The binder covered a patch of a DUF6998 domain-containing protein where helical residues, several of them hydrophobic, met an arginine-rich strand and neighboring loops. All structures and outcomes described here were computed, so the rankings reflect predicted binding and not measurements.

Target sequence: MDELRARKLIRSANNPVADYAEGLVAAKLDLTLAPGATPGYDAIGRDGTKYQIKARRLRPERPSRQLSAIRNLEKGSFDQLIVVLFDQTFNIEEMWQLPFDVVRDYATYRSHVNAHILNARGAVLADPRSRRLV

Starting nanobody sequence: EVQLVESGGGLVQPGGSLRLSCAASGYTSSIIAMGWYRQAPGKGREFVAAIFDGGFTYYADSVKGRFTISRDNSKNTVYLQMNSLRAEDTAVYYCAASTGDDGEPEYWGQGTQVTVSS

The predicted pose of the binder on its target:
Amino acid sequence: MDELRARKLIRSANNPVADYAEGLVAAKLDLTLAPGATPGYDAIGRDGTKYQIKARRLRPERPSRQLSAIRNLEKGSFDQLIVVLFDQTFNIEEMWQLPFDVVRDYATYRSHVNAHILNARGAVLADPRSRRLV
Amino acid sequence: EVQLVESGGGLVQPGGSLRLSCAASGYTSSIIAMGWYRQAPGKGREFVAAIFDGGFTYYADSVKGRFTISRDNSKNTVYLQMNSLRAEDTAVYYCAASTGDDGEPEYWGQGTQVTVSS
């Protein structure tokens, strides 16, 4: 596998839900998507704000809101996290904007994955710095 | 455990059509999404199409309008109808299945060769 192409393709080509969410968020917020191998953020705004985008499909019988792992959170590579929560038919049910400081304050480090895990529910969404966009 | 077996690959002329099949067996009740990926010589593996348990489909831009993913509801089989084939569609096509809501592949088939050449 071509290392450069594989890293770019794996991010956008191997995760259709993430790719779909990134397109929706970029259109809504007028962002430029980063190349697929860009570490630490997925998109950048006109003002230079760096965005990480994470999405999850919610199912009523098992409504987990755990997001995919956040690698190297301590490096501060993004300014805002956009969380997209889809319903079963892939319509946006909720969209949240969380500043980096909120993500850092609420995400829990997990040694077995060497990354931080954030659940998009409860106190993090109630934090006054968190903003619901949809 | 899930096992995936692809079929339907072959040699076809530009502008032609092929239909790929992927049969899933084993613990298939946990599958949320199935899809197709492809890898051309000297290139990385790239996403082609996916279908989710609710019927939602998603396509790579390079194949939109030419390829259609579908599923046989009475069997754990997905299909990829490939029309208006081009030389750049030449690749090994892999079936993939996911048990996660993000659609990230967990299980892979062995691959089937598609060659578009005069």
């Amino acid at each position: 596998m071509d290392e450069l192409r594989a890293r770019k393709l794996i991010r956008s080509a191997n995760n259709p839900v993430a790719d779909y969410a990134e397109g929706l968020v970029a259109a809504k917020l007028d962002l430029t998507l980063a190349p697929g191998a860009t570490p630490g953020y997925d998109a950048i705004g006109r003002d230079g704000t760096k965005y990480q985008i994470k999405a999850r499909r919610l199912r009523p019988e098992r409504p987990s809101r755990q997001l995919s792992a956040i690698r190297n959170l301590e490096k501060g590579s993004f300014d805002q996290l956009i969380v997209v929560l889809f319903d079963q038919t892939f319509n946006i049910e909720e969209m949240w904007q969380l500043p980096f400081d909120v993500v850092r304050d609420y995400a829990t480090y997990r040694s077995h994955v060497n990354a931080h895990i954030l659940n998009a529910r409860g106190a993090v969404l109630a934090d006054p710095r968190s903003r619901r966009l949809v | 455990e899930v096992q995936l077996v692809e079929s339907g690959g072959g040699l076809v002329q530009p502008g032609g059509s092929l239909r790929l099949s992927c049969a899933a067996s084993g613990y298939t009740s946990s599958i949320i999404a199935m899809g197709w990926y492809r890898q051309a010589p000297g290139k990385g593996r790239e996403f082609v199409a996916a279908i989710f348990d609710g019927g939602f489909t998603y396509y790579a831009d390079s194949v939109k309008g030419r390829f259609t993913i579908s599923r046989d509801n009475s069997k754990n089989t997905v299909y990829l109808q490939m029309n208006s084939l081009r030389a750049e569609d030449t690749a090994v096509y892999y079936c993939a299945a996911s048990t996660g809501d993000d659609g990230e592949p967990e299980y892979w088939g062995q691959g089937t060769q598609v060659t578009v050449s005069s």

Residues were numbered sequentially along each chain, not by an antibody scheme. Initially, the binder's CDR2 aromatics F52, F56 and Y58 lay over target P16, V17, Y20 and F90, while binder D53 and D101 formed salt bridges with the target's cluster of R56, R57 and R59. Each variant was built from and compared with the incumbent, the best design up to that point.

## Variant 1

I32->A/D53->N/D102->G/P105->Q, spanning all three CDRs, ranked lower than the starting design, which was retained. The binder adopted a different pose. Its A32 packed against target R57 and F90, but neutral N53 lost the salt bridge to R57, G102 lost a backbone hydrogen bond to target V17, and Q105 lost a marginal contact with target N14. The missing polar interactions may have outweighed the new packing, although no mutation was isolated.

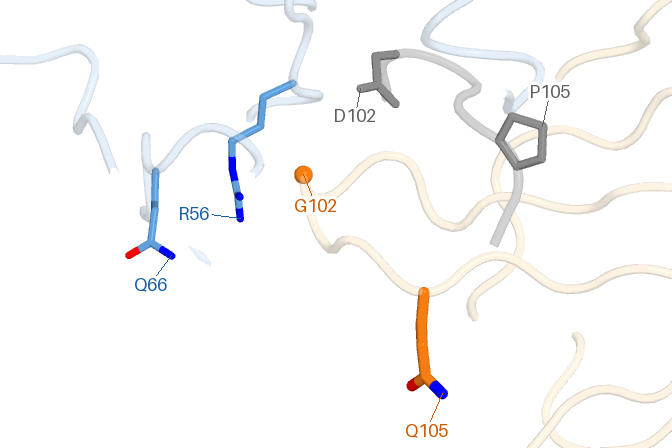
D102->G and P105->Q near target R56 and Q66, with the old binder laid onto the new pose (old side chains gray, new ones orange, target residues blue). Each close-up shows one of several predicted models, with close polar atoms joined by dashes; the text follows the consensus of the predictions, so the two can differ.

## Variant 2

I32->V/G54->S/Y58->F/D102->R ranked higher and became the incumbent. In CDR2, S54 gained a hydrogen bond to the backbone of target Q88. F58, lacking the tyrosine hydroxyl, gave up a hydrogen bond to target D19 and packed against P16, Y20 and F90. In CDR3, R102 exchanged the backbone bond to target V17 for hydrogen bonds to N15 and the Q66 backbone, and lay along target R56, L67 and S68 despite the like charge of R56. V32 in CDR1 remained peripheral.

As the pose shifted, binder D101 gained a backbone hydrogen bond with target R57, while binder A50 and F52 left target P16. The improvement could not be assigned to one mutation from this comparison.

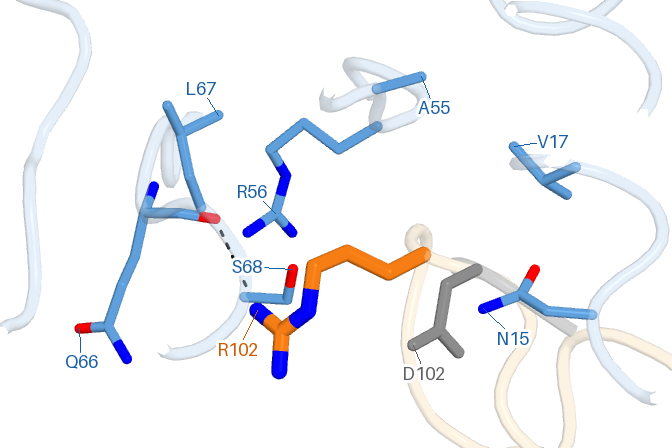
D102->R among target N15, V17, A55, R56, Q66, L67 and S68.

## Variant 3

R102->K in CDR3 left the ranking essentially unchanged, and the incumbent kept arginine. Lysine preserved the backbone hydrogen bond to target N15 and the packing against R56, L67 and S68, but not the bond to Q66. That bond therefore seemed dispensable, with either long, basic side chain serving about equally.

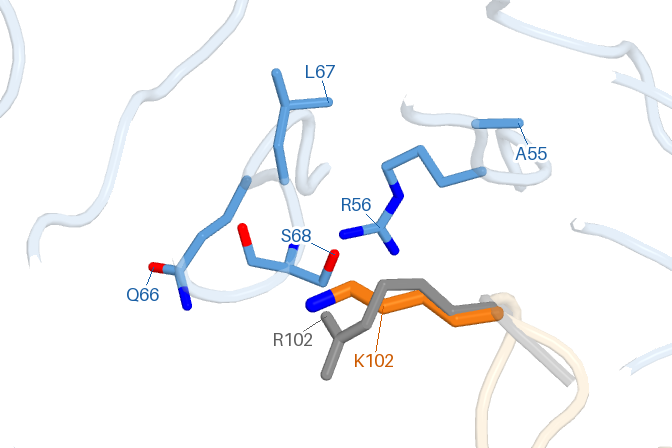
R102->K beside target A55, R56, Q66, L67 and S68.

## Variant 4

With D101->Y in CDR3, the design ranked far lower. The aspartate had formed salt bridges with target R56, R57 and R59, as well as a backbone hydrogen bond with R57. The variant could not be placed reliably on the target, plausibly because a bulky, neutral ring could not offset the charge of the clustered arginines.

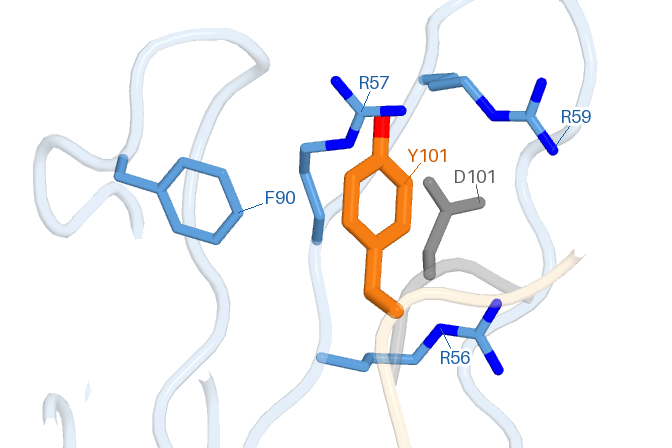
D101->Y, laid onto the incumbent's pose, with target R56, R57, R59 and F90.

## Variant 5

V32->I/F56->N/F58->R/R102->K also ranked far lower, and its binding geometry was uncertain. In the incumbent, binder F56 had rested on target T89 and F90, and binder F58 on target P16, Y20 and F90. Replacing both CDR2 rings with polar or charged groups probably disrupted this hydrophobic packing. R102->K had been neutral alone, but a contribution from V32->I, near target R57 and R59, could not be excluded.

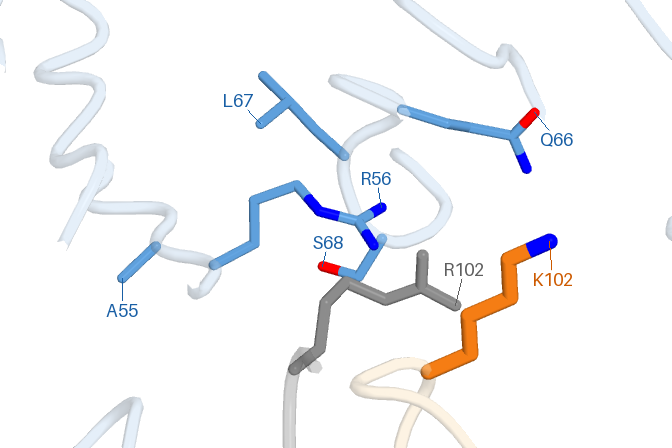
R102->K, laid onto the incumbent's pose, with target A55, R56, Q66, L67 and S68.

## Variant 6

The CDR2 reversion S54->G ranked far below the incumbent. It removed the hydroxyl at a position that had hydrogen-bonded to the backbone of target Q88, and no dependable pose emerged. Loss of that bond, perhaps with the greater flexibility of glycine, was a likely cause, suggesting that serine had contributed to the gain in variant 2.

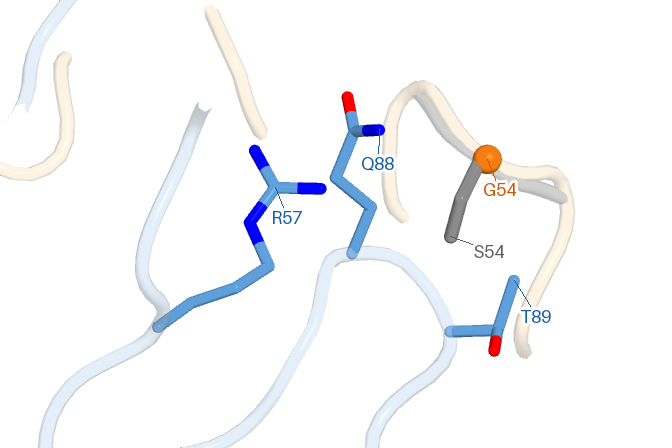
S54->G, laid onto the incumbent's pose, near target R57, Q88 and T89.

## Variant 7

G103->H in CDR3 lowered the rank sharply. The glycine had only grazed target N15, P16 and V17, and the variant's placement was unreliable. Histidine may have been too large for the space beside these residues, or the loop may have required a backbone conformation that favors glycine.

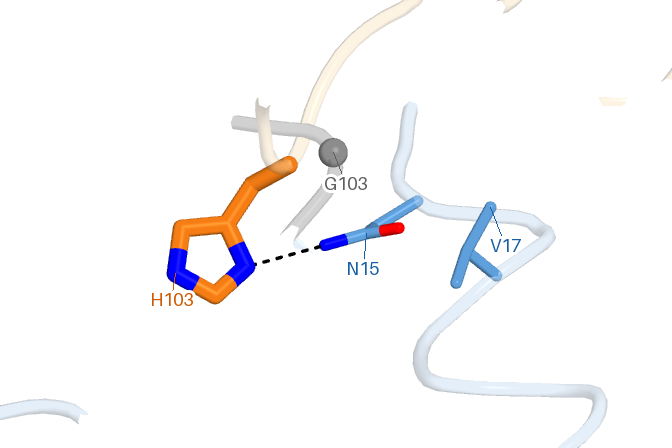
G103->H next to target N15 and V17.

## Variant 8

The combination V32->Q/S54->T/G103->Y/P105->T ranked much lower and gave no well-defined complex. Of the replaced binder residues, only S54 had made a firm contact, its hydrogen bond to target Q88. Threonine kept a hydroxyl there but added a methyl group, while tyrosine again put a ring at position 103. Crowding would be consistent with variant 7, but the individual effects could not be separated.

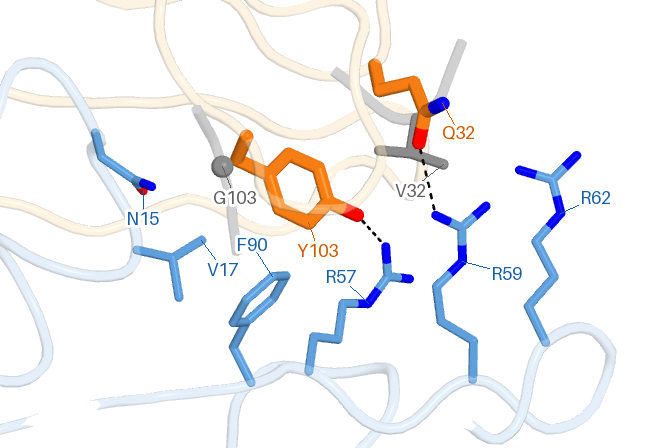
G103->Y and V32->Q with target N15, V17, R57, R59, R62 and F90.

## Variant 9

A33->W in CDR1 ranked higher and was carried forward. Neither alanine nor tryptophan made a persistent contact with the target, but binder F52 gained packing against target R57. The large indole may have acted within the nanobody, supporting CDR2 in a position that brought F52 against the arginine.

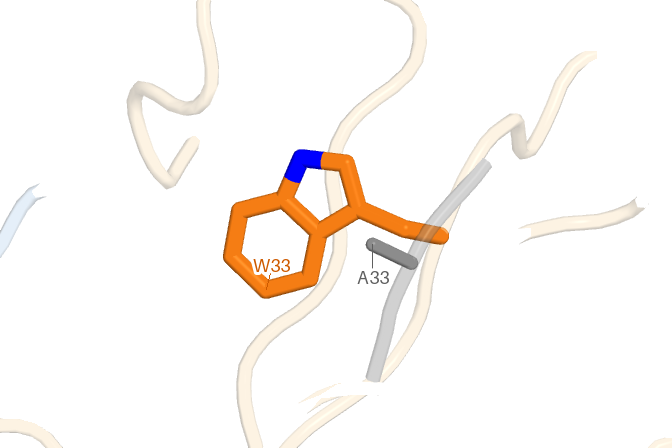
A33->W, with no target residue close enough to be drawn.

## Variant 10

Against this new incumbent, F52->V/T99->N/R102->L/E104->Y ranked far lower. Binder F52 had packed against target V17, R57 and F90, and binder R102 against target R56, L67 and S68, whereas T99 and E104 in CDR3 had made only glancing contacts. Shorter side chains at 52 and 102 might have left those surfaces uncovered, but with simultaneous mutations and no trustworthy pose, the cause remained open.

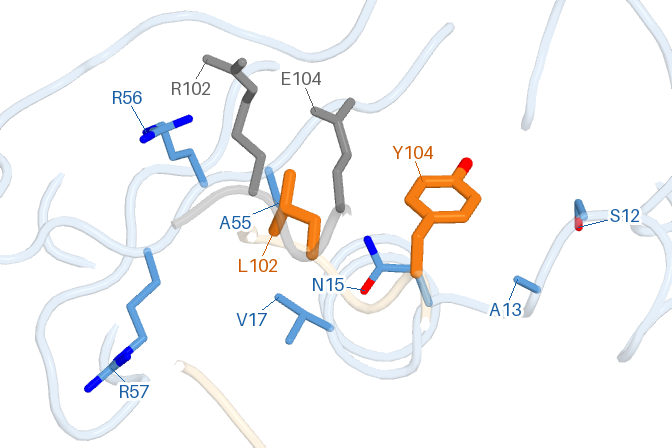
R102->L and E104->Y with target S12, A13, N15, V17, A55, R56 and R57.

## Variant 11

V32->E in CDR1 ranked much lower. Where valine had merely brushed target R57 and R59, glutamate formed salt bridges with both and packed against R59. However, binder D101 lost its salt bridge, backbone hydrogen bond and packing with target R57. The new carboxylate appeared to compete for an arginine that was already well engaged, so that an apparently complementary charge displaced more valuable interactions.

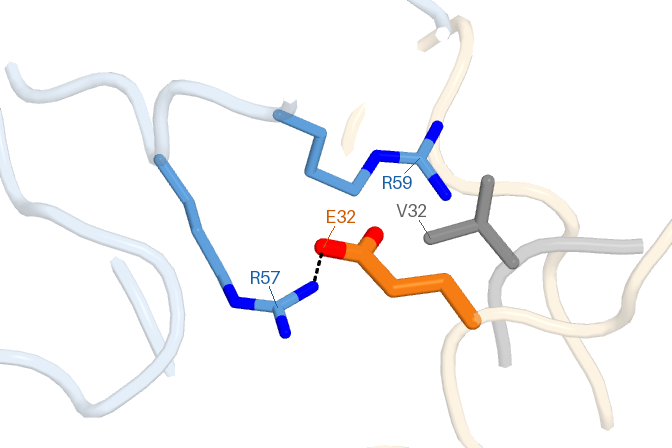
V32->E beside target R57 and R59.

## Variant 12

A far lower rank followed F58->W in CDR2. Phenylalanine had fitted against target P16, Y20 and F90, whereas the tryptophan variant could not be positioned with confidence. Since both tyrosine and phenylalanine had been accommodated here, the larger fused ring probably exceeded the available space.

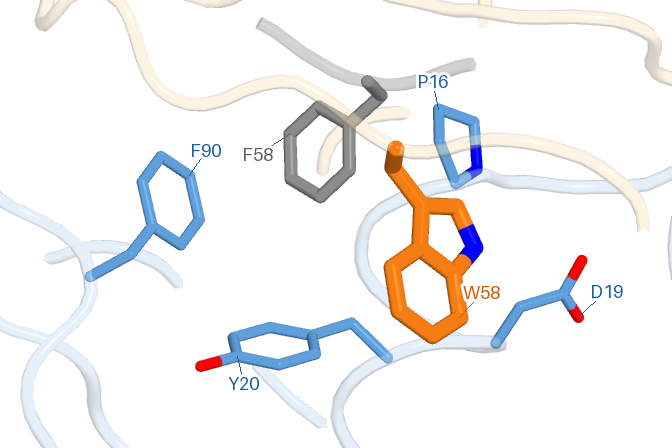
F58->W with target P16, D19, Y20 and F90.

## Variant 13

V32->I, which restored the original CDR1 residue, ranked far lower. Both side chains made only slight contact with target R57 and R59, so the contacts did not explain the large effect of one added methylene group. Valine was retained.

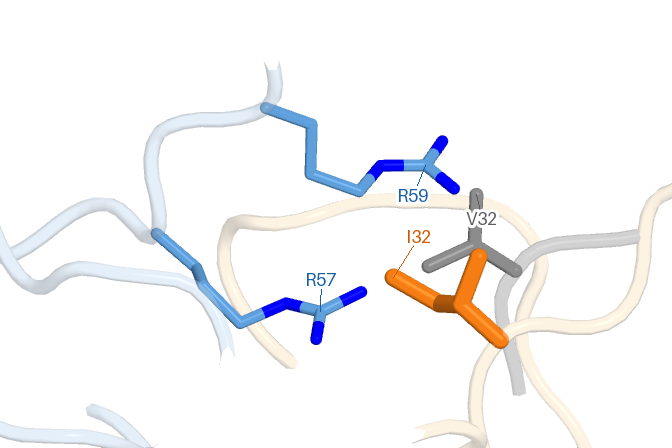
V32->I near target R57 and R59.

## Variant 14

G100->S in CDR3 ranked higher, and this variant became the incumbent. Neither residue engaged the target consistently, leaving the gain unexplained by contacts. One possibility was that serine restricted the loop's flexibility immediately before binder D101.

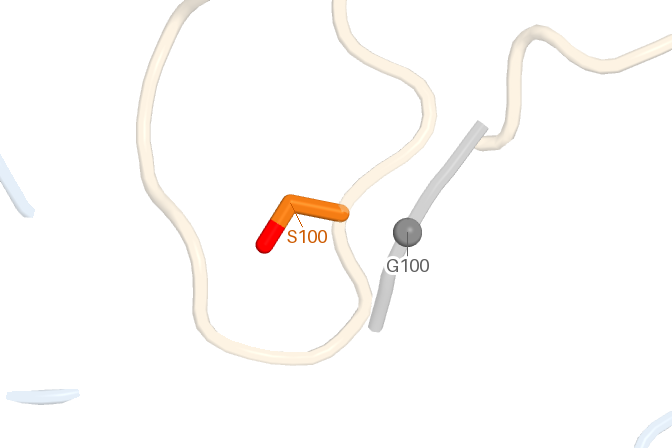
G100->S, with no target residue near enough to be shown.

## Variant 15

D53->N in CDR2 ranked far lower and was not adopted. The aspartate had formed a salt bridge with target R57, and its similarly sized but neutral replacement yielded no reliable pose. This pointed to a need for negative charge at position 53, in agreement with variant 1, which had included the same mutation.

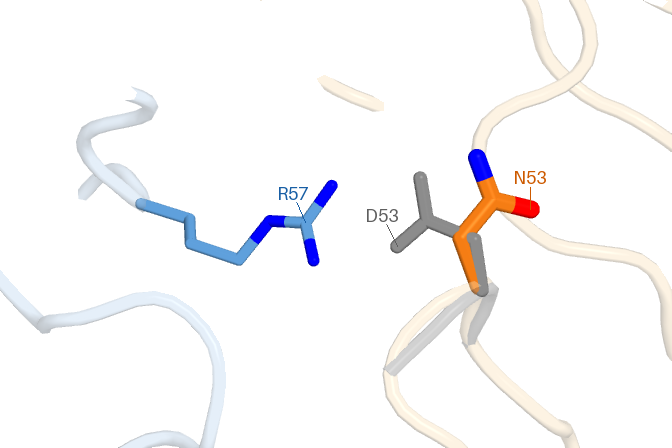
D53->N, laid onto the incumbent's pose, beside target R57.

## Final design and interface preferences

The best design was variant 14, which carried I32->V/A33->W/G54->S/Y58->F/G100->S/D102->R. It ranked far higher than the starting nanobody, and its interface was predicted with confidence.

Final sequence: EVQLVESGGGLVQPGGSLRLSCAASGYTSSIVWMGWYRQAPGKGREFVAAIFDSGFTFYADSVKGRFTISRDNSKNTVYLQMNSLRAEDTAVYYCAASTSDRGEPEYWGQGTQVTVSS

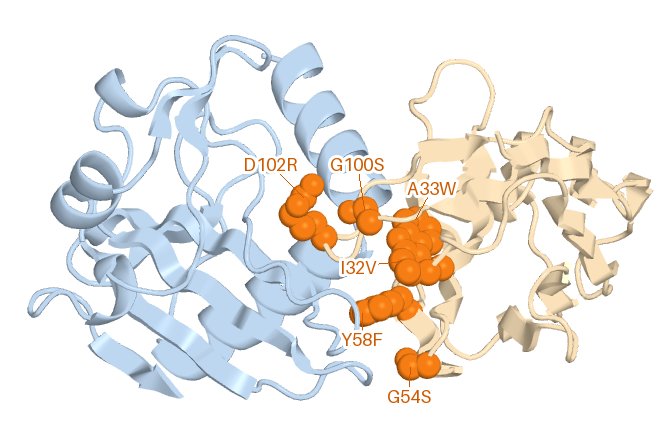
The whole final complex, with the target pale blue, the binder pale orange and the side chains that differ from the start as orange spheres.

The predictions favored aspartates at binder positions 53 and 101, the first paired with target R57 and the second with R56, R57 and R59. They also favored phenylalanines at binder 52, 56 and 58 over the target's hydrophobic P16, V17, Y20 and F90, although 52 and 56 were never mutated alone. Serine suited binder position 54, where it reached the backbone of target Q88, and either arginine or lysine suited 102, along target R56, L67 and S68. Framework Y37 and F47 contacted target N14 and P16, respectively, but were not varied. Outside the main contacts, binder V32, W33, S100 and G103 were preferred.

The changes to avoid, on these predictions, were neutralizing binder D53 or D101, returning 54 to glycine, enlarging 58 to tryptophan and placing a ring at 103. Position 32 tolerated neither the slightly larger isoleucine nor a glutamate, even though the latter made salt bridges of its own.